The site on the ethanolamine utilization protein EutN posed a mixed chemical problem: a binder had to pair with an exposed strand edge, cover the hydrophobic side chains beside it, and satisfy the hydroxyls and backbone groups around a short helix. Variants of a 94-residue minibinder were ranked against this site, each compared with the parent, the best design up to that step. All structures and outcomes were computed, so every change in binding is a prediction and not a measurement.

Target sequence: MIIAKVVGSIVATTKAEKLTGKKLLIVTPLDMKSIEEDGKPLVAIDTVGSGIGEVVLVVSGSSARQTEATTGVPVDAAIVGIVDQIEIQGNLTFSKGGS

Starting binder sequence: GIITMRFPKNLKNAANYLKILMLDVAKDYGVKDVKFKEKLSKSGRVKEIELTSSDGKIKITAKERIDNGKLEYVITVYDENGNVLFELIVIPPQ

Folding the sequences together gives this model.
Amino acid sequence: MIIAKVVGSIVATTKAEKLTGKKLLIVTPLDMKSIEEDGKPLVAIDTVGSGIGEVVLVVSGSSARQTEATTGVPVDAAIVGIVDQIEIQGNLTFSKGGS
Amino acid sequence: GIITMRFPKNLKNAANYLKILMLDVAKDYGVKDVKFKEKLSKSGRVKEIELTSSDGKIKITAKERIDNGKLEYVITVYDENGNVLFELIVIPPQ
């Protein structure tokens, strides 16, 4: 499980029927404390309707294939949540829409 | 730390979704073998799901919570001494 930022999408109308209509996003791993980039970008299937600039929760491996939207889909990573807030030791490190 | 996030809009099986999250969190703590225990309401709503590791080092619970009349699930990670290591608050669609 990692926290990541959506930084792009893959415009791939793939011929694999299981991926048709599935949204593939490019996400960059974040460090939970600093909210700075902490790893290489990866492709994840979106199960939650996330968009560019959102902070998301990503599951990987067999967990990524066990959601209702990803069962039988050949993916290694799935976006399973849009993060609204992160708090570390009483300090708010991230807040979506903080206006 | 505490992370707050939303459920998927098209979620049909909350118990399965919560178990996927709990299992993926457990992987971050190096556990391989886990057991789930569920408590459901009479209507079939998830009241609590408990994950325990076979080595006894980690316990994870997902418990319902009502906040301002709205249902949430709090996923809490405990070490072997009962200290809270991590929390994830999951908010169903409103």

In the starting model, the binder's first strand paired with the target strand running from Asp84 to Glu87. Its first helix lay across target Met1, Val59, Ser63, Gln66 and Val80.

The first step, threonine 4 to methionine, left predicted binding about the same. This first-strand position kept its backbone hydrogen bonds to target Asp84 and Gln85, and methionine added side-chain contact with Gln85. The extra contact brought no clear benefit, and threonine stayed.

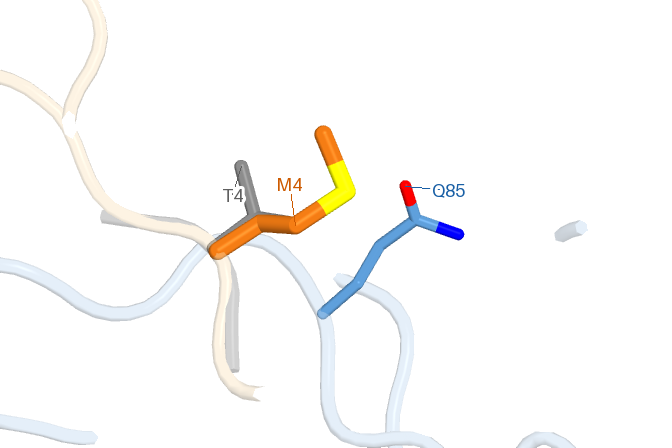
Threonine 4 to methionine beside target Gln85, with the old side chain gray, the new one orange and target residues blue. The close-ups each come from a single predicted structure, whose polar contacts are dashed; a bond that most other predictions lack is treated as absent in the text.

Changing tyrosine 17 to glutamate gave a predicted loss. From the first helix, tyrosine had hydrogen-bonded to the backbone of target Val80. The variant could not be placed reliably, so it is only an inference that a charge suited this nonpolar neighborhood less than a ring did. The parent was kept.

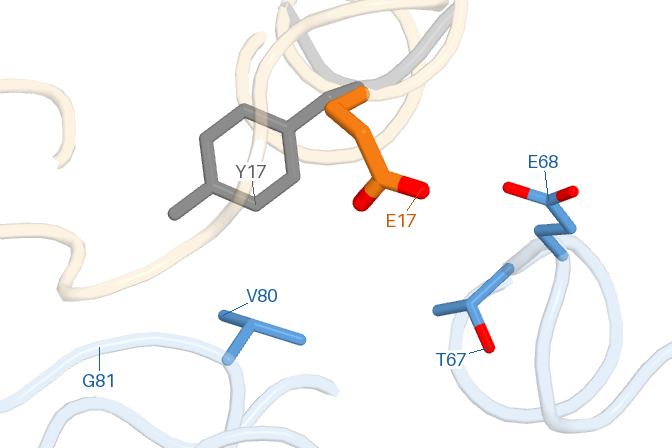
Tyrosine 17 to glutamate, with target Thr67, Glu68, Val80 and Gly81.

Isoleucine 2 to threonine was predicted to be advantageous. Both residues made the same backbone hydrogen bond to target Glu87, so the contacts did not explain the gain. Threonine may have offered a more polar surface near that acid while still favoring a strand. This variant became the parent.

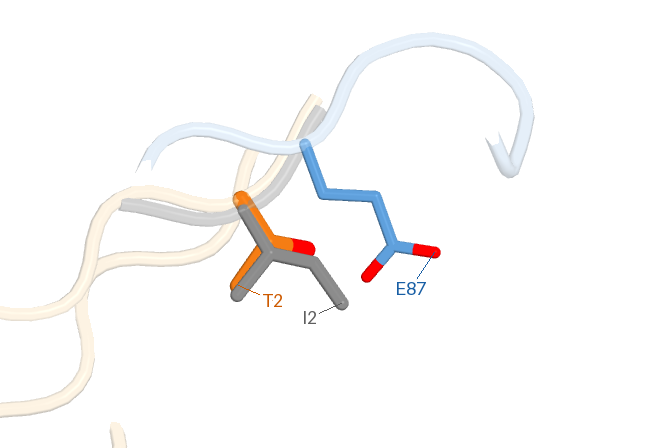
Isoleucine 2 to threonine beside target Glu87.

Predicted binding was weaker after substitution of isoleucine 20 to histidine. Isoleucine had rested against target Gln66 and Thr67 from the first helix, whereas histidine found no lasting partner. Binder Ile3 also lost contact with target Met32 and Ile86, and binder Asp24 lost its bond to the target Met1 backbone. Although binder Asp28 gained contact with that methionine, the polar ring seemed to unsettle the wider interface, and it was dropped.

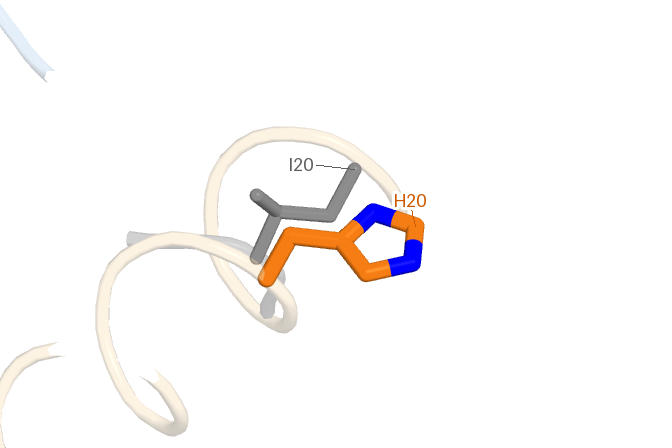
Isoleucine 20 to histidine, with the old binder overlaid on the new pose and no target residue near enough to draw.

Methionine 5 to isoleucine, combined with phenylalanine 86 to tyrosine, produced a predicted loss. In the first strand, isoleucine retained contact with target Leu57 and Gly81 and added Ile82 and Val83. In the sixth strand, tyrosine only grazed target Met1, against which phenylalanine had packed. Either substitution could have been responsible, and neither was kept.

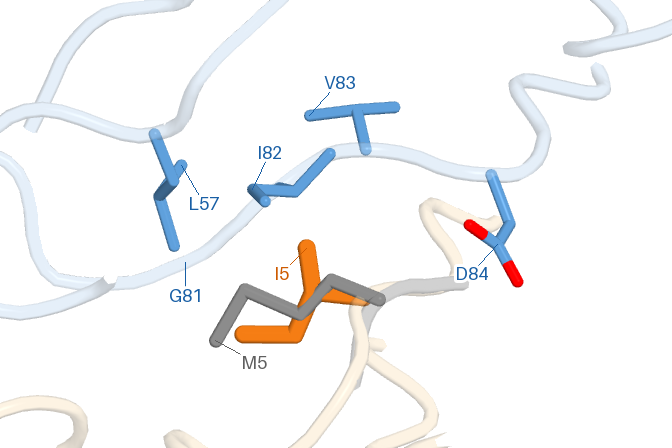
Methionine 5 to isoleucine, with target Leu57 and Gly81 through Asp84.

Aspartate 24 to glutamate was predicted to be damaging. Both acids reached from the first helix to hydrogen-bond with target Ser63 and the Met1 backbone, and both lay against target Met1, Val59 and Ser63. These contacts offered no explanation, though the extra methylene may have made the same bonds harder to form without strain. Aspartate remained.

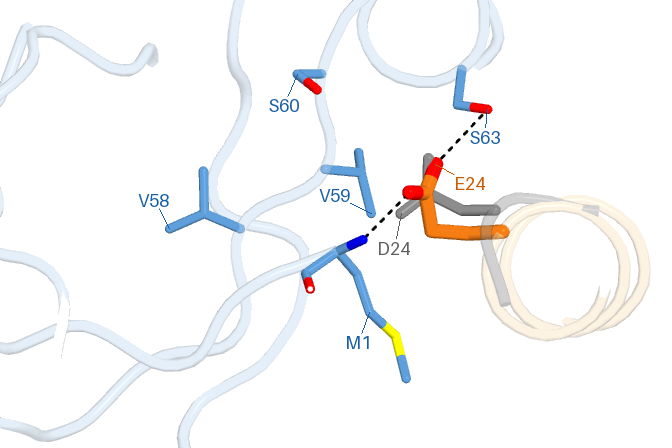
Aspartate 24 to glutamate among target Met1, Val58, Val59, Ser60 and Ser63.

With threonine 4 to isoleucine, predicted binding weakened. The backbone bonds to target Asp84 and Gln85 persisted, and the side chain gained contact with Gln85, just as methionine had. Why one was tolerated and the other was not could not be read from the contacts. The parent stood.

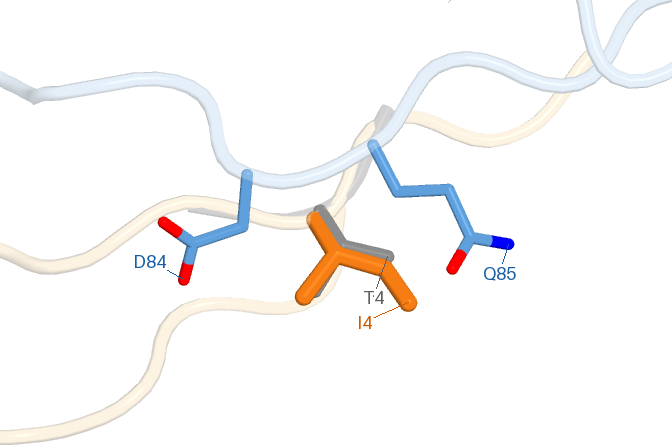
Threonine 4 to isoleucine beside target Asp84 and Gln85.

Asparagine 81 to lysine made no appreciable difference to predicted binding. Neither residue in this binder loop engaged the target consistently, which probably left the added charge with little to act on. The substitution was not carried forward.

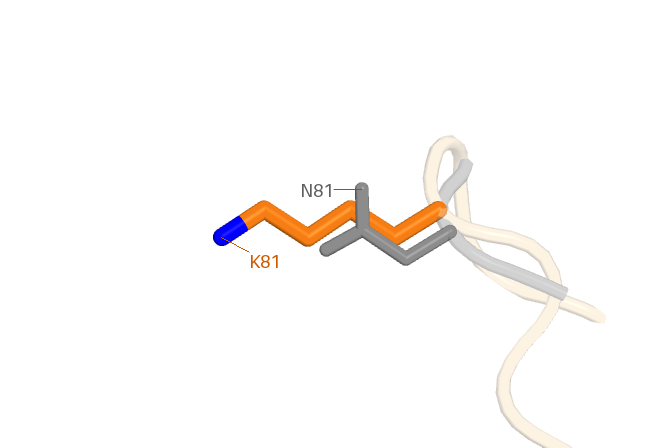
Asparagine 81 to lysine, with no target residue close enough to be shown.

Together, isoleucine 20 to valine and valine 25 to leucine yielded a predicted gain. Both lay in the first helix. Position 20 shifted from target Gln66 and Thr67 to Ser63 and Gln66, while position 25 stayed against target Met1. Binder Leu21 and Asp28 now also packed around that methionine, binder Phe86 moved from it to target Met32, and binder Ile3 lost contact with the target's own Ile3. The helix may have settled more closely around target Met1, though this step alone could not apportion the credit. Both substitutions entered the parent.

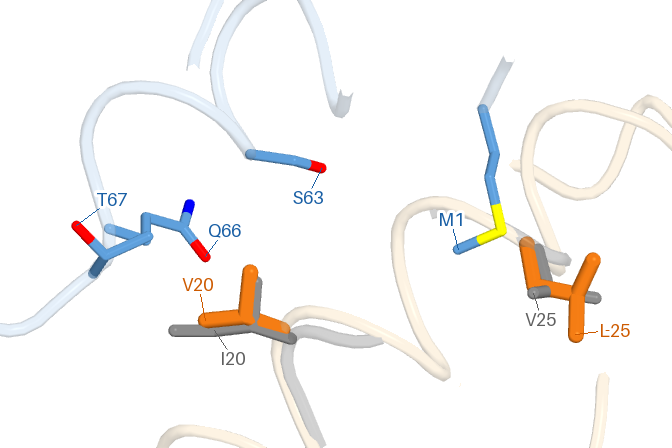
Isoleucine 20 to valine and valine 25 to leucine, with target Met1, Ser63, Gln66 and Thr67.

Methionine 5 to tyrosine caused a large predicted loss and was discarded. Methionine had lain against target Leu57 and Gly81, while the tyrosine variant had no dependable bound arrangement. Either the rigid ring or its hydroxyl might have been hard to accommodate on this nonpolar patch.

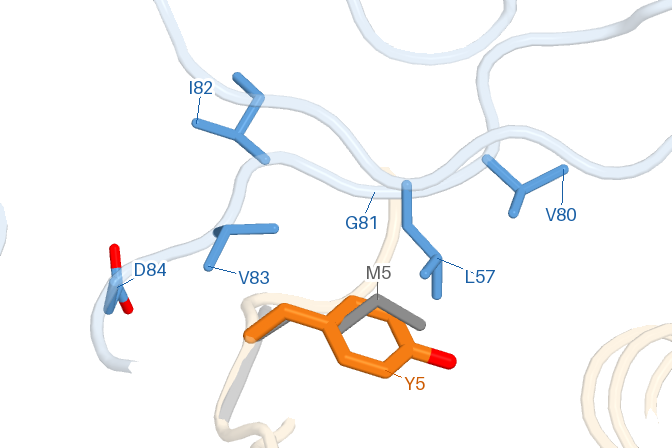
Methionine 5 to tyrosine, with target Leu57 and Val80 through Asp84.

Methionine 5 to phenylalanine was predicted to be tolerated, with no clear gain. The ring kept contact with target Leu57 but not Gly81, while binder Asn13 gained contact with target Glu68 and binder Leu88 with target Met1. Since a ring could fit, tyrosine's hydroxyl became the likelier cause of the preceding loss. Methionine was retained.

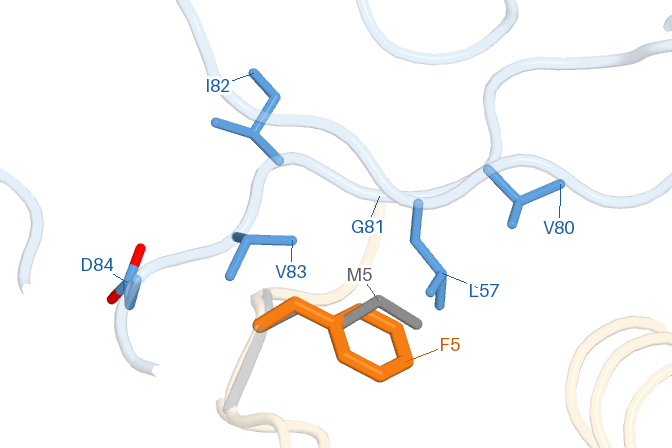
Methionine 5 to phenylalanine, with target Leu57 and Val80 through Asp84.

A predicted loss followed from lysine 27 to leucine. Lysine had extended from the first helix to hydrogen-bond with target Ser62 and Ser63, whereas leucine only brushed Ser63. Binder Phe86 also left target Met32. A purely hydrocarbon side chain was probably a poor match for the serine hydroxyls, and lysine stayed.

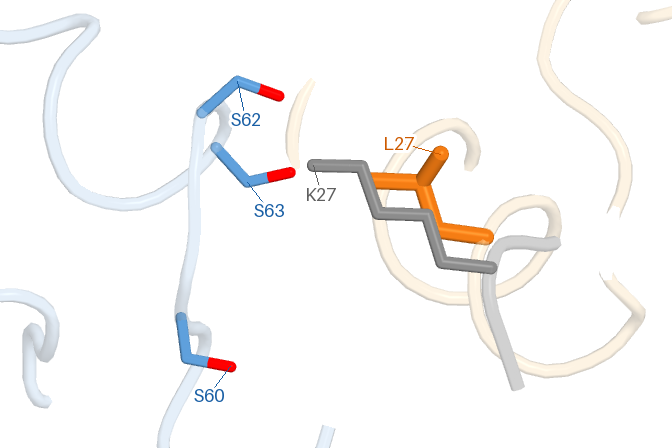
Lysine 27 to leucine near target Ser60, Ser62 and Ser63.

Pairing aspartate 24 to glutamate with leucine 88 to proline made predicted binding much weaker. In this parent, aspartate bonded to target Ser63 and the backbones of Met1 and Ser60, and leucine lightly touched target Leu57. The variant gave no trustworthy pose to compare. Glutamate alone had cost less on an earlier parent, suggesting that proline added damage, perhaps by removing a backbone hydrogen-bond donor from the binder's sixth strand. Both were dropped.

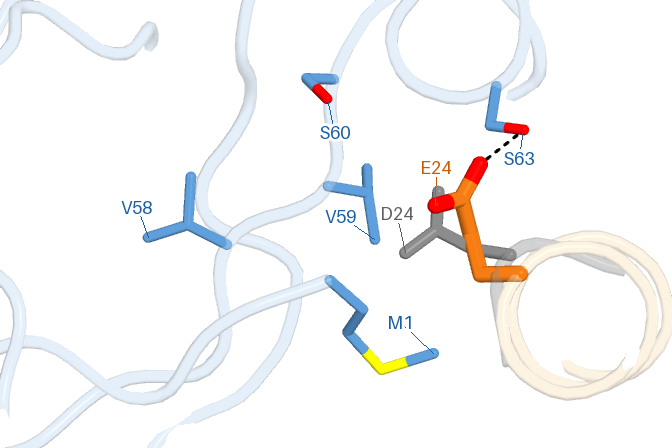
Aspartate 24 to glutamate, with target Met1, Val58, Val59, Ser60 and Ser63.

Returning valine 20 to isoleucine left the prediction essentially unchanged. Valine had contacted target Ser63 and Gln66, while isoleucine now held no persistent contact. Because this reversal cost little, binder Leu25 probably accounted for most of the earlier paired gain. The parent kept valine.

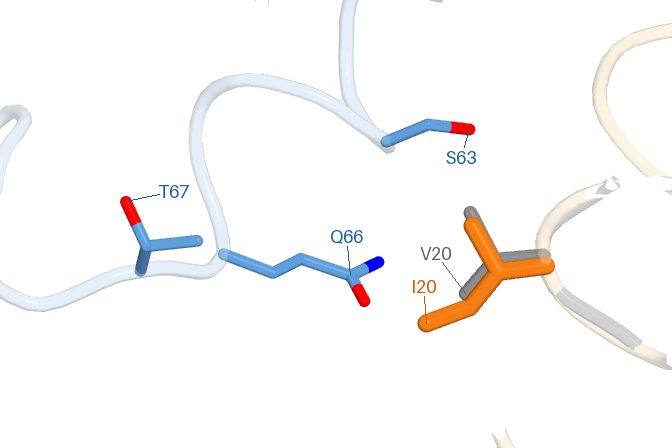
Valine 20 to isoleucine near target Ser63, Gln66 and Thr67.

Aspartate 24 to lysine was predicted to be severely damaging. Lysine retained only the contact with target Val59 and lost all of aspartate's hydrogen bonds to the target. Binder Asn16 also lost its bond to the target Gln66 backbone, and binder Val20 came away from target Ser63 and Gln66. A long cation apparently could not replace a compact hydrogen-bond acceptor, and the parent was unchanged.

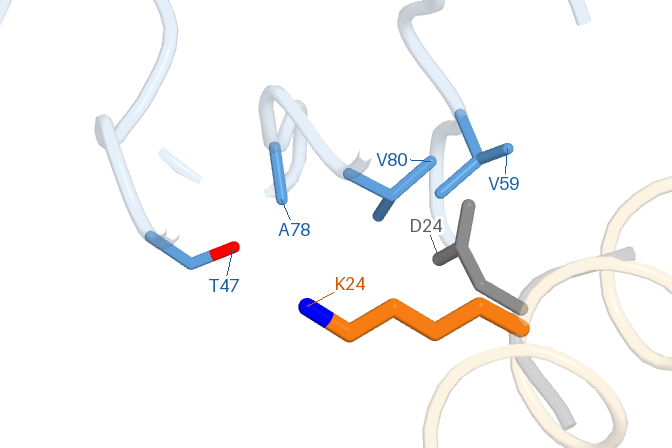
Aspartate 24 to lysine, with the old binder overlaid on the new pose and target Thr47, Val59, Ala78 and Val80 drawn.

The step combining threonine 4 to glutamine with valine 20 to asparagine gave a large predicted loss. Glutamine preserved the backbone pairing with target Asp84 and Gln85, but asparagine gave up valine's contacts with target Ser63 and Gln66. Binder Asn16 and Asp24 also lost their hydrogen bonds to that target helix. The pattern pointed toward position 20, although neither substitution was tested alone. Neither was kept.

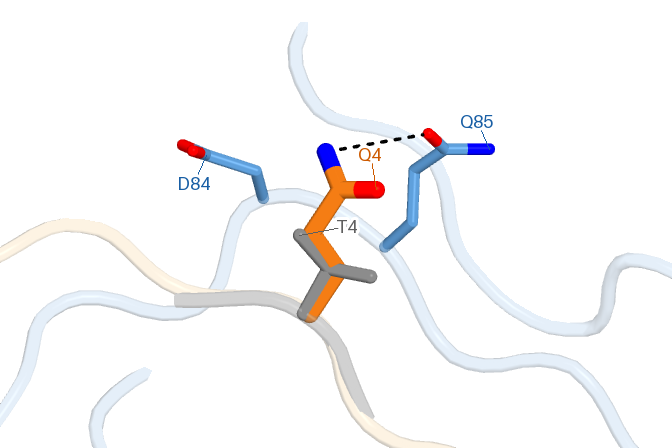
Threonine 4 to glutamine beside target Asp84 and Gln85.

Predicted binding was stronger with phenylalanine 7 to proline. In the loop after the first strand, phenylalanine had made no stable target contact, and proline only skimmed target Val48 and Val80. Its neighbors gained more: binder Arg6 packed against target Ile82 and binder Pro8 against target Thr47, although the arginine also approached the like charge of target Lys96. Proline may have held the loop in a shape that seated these neighbors better. It joined the parent.

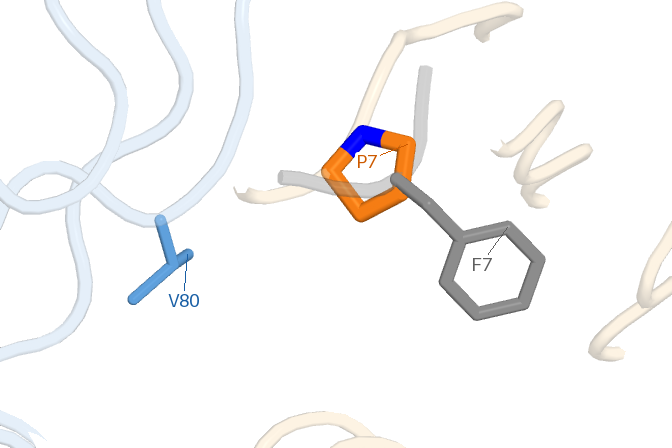
Phenylalanine 7 to proline near target Val80.

Tyrosine 17 to phenylalanine was predicted to be roughly neutral. The hydrogen bond to the target Val80 backbone gave way to packing against the same residue, and binder Leu88 gained contact with target Met1. Read alongside the glutamate result, this suggested that the ring mattered more than the hydroxyl. Tyrosine stayed.

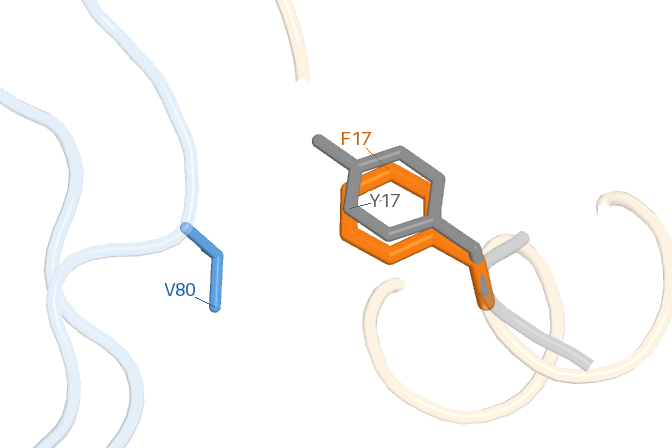
Tyrosine 17 to phenylalanine beside target Val80.

Asparagine 16 to histidine with lysine 27 to asparagine brought neither a predicted gain nor a loss. In the first helix, histidine hydrogen-bonded to the target Gln66 backbone, where asparagine had by now only grazed Gln66 and Glu68. Position 27 lost its bonds to target Ser62 and Ser63, keeping a faint touch on the latter. One change may have offset the other, or a polar residue at 27 may have sufficed. The pair was not adopted.

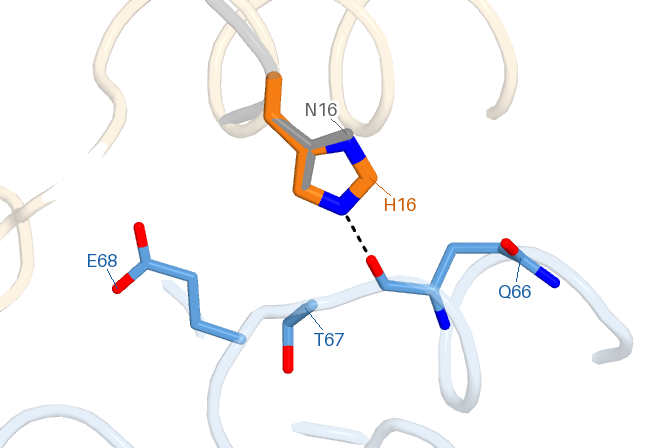
Asparagine 16 to histidine, with target Gln66, Thr67 and Glu68.

The best design overall carried isoleucine 2 to threonine, phenylalanine 7 to proline, isoleucine 20 to valine and valine 25 to leucine. Its predicted binding was much stronger than that of the start, and its interface was modelled with confidence.

Final binder sequence: GTITMRPPKNLKNAANYLKVLMLDLAKDYGVKDVKFKEKLSKSGRVKEIELTSSDGKIKITAKERIDNGKLEYVITVYDENGNVLFELIVIPPQ

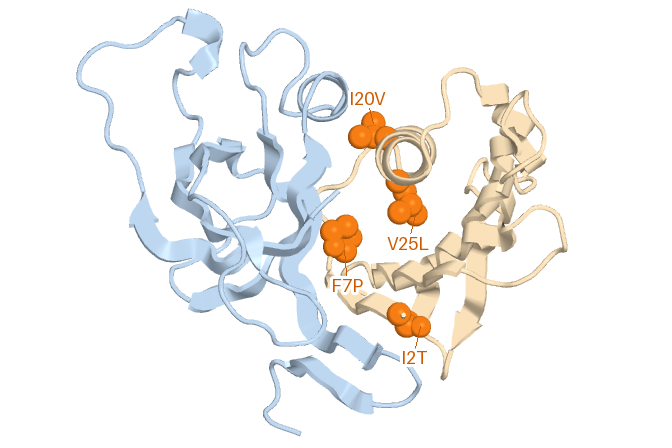
The whole final complex, with the target pale blue, the binder pale orange and side chains that differ from the start as orange spheres.

The predictions favored a binder that held EutN with both a strand and a helix. Along the strand, binder Thr2, Thr4 and Arg6 paired with the target backbone, with threonine preferred to isoleucine at 2 and 4, and the arginine formed a salt bridge with target Asp84. Between them lay nonpolar side chains: binder Ile3 against target Met32, Val83 and Ile86, and methionine or phenylalanine at 5 against target Leu57. Proline was favored at 7, where the strand gave way to a loop.

On the binder helix, the predictions favored an aromatic ring at 17, valine or isoleucine at 20, leucine at 25 joining Leu21 against target Met1, and a polar residue such as lysine at 27, facing the target serines. Binder Asp24 appeared especially demanding, since even glutamate weakened predicted binding and lysine did so sharply. The predictions also argued against tyrosine at 5, glutamate at 17, histidine at 20 and leucine at 27 and, less certainly because they were tried only in pairs, against asparagine at 20 and proline at 88.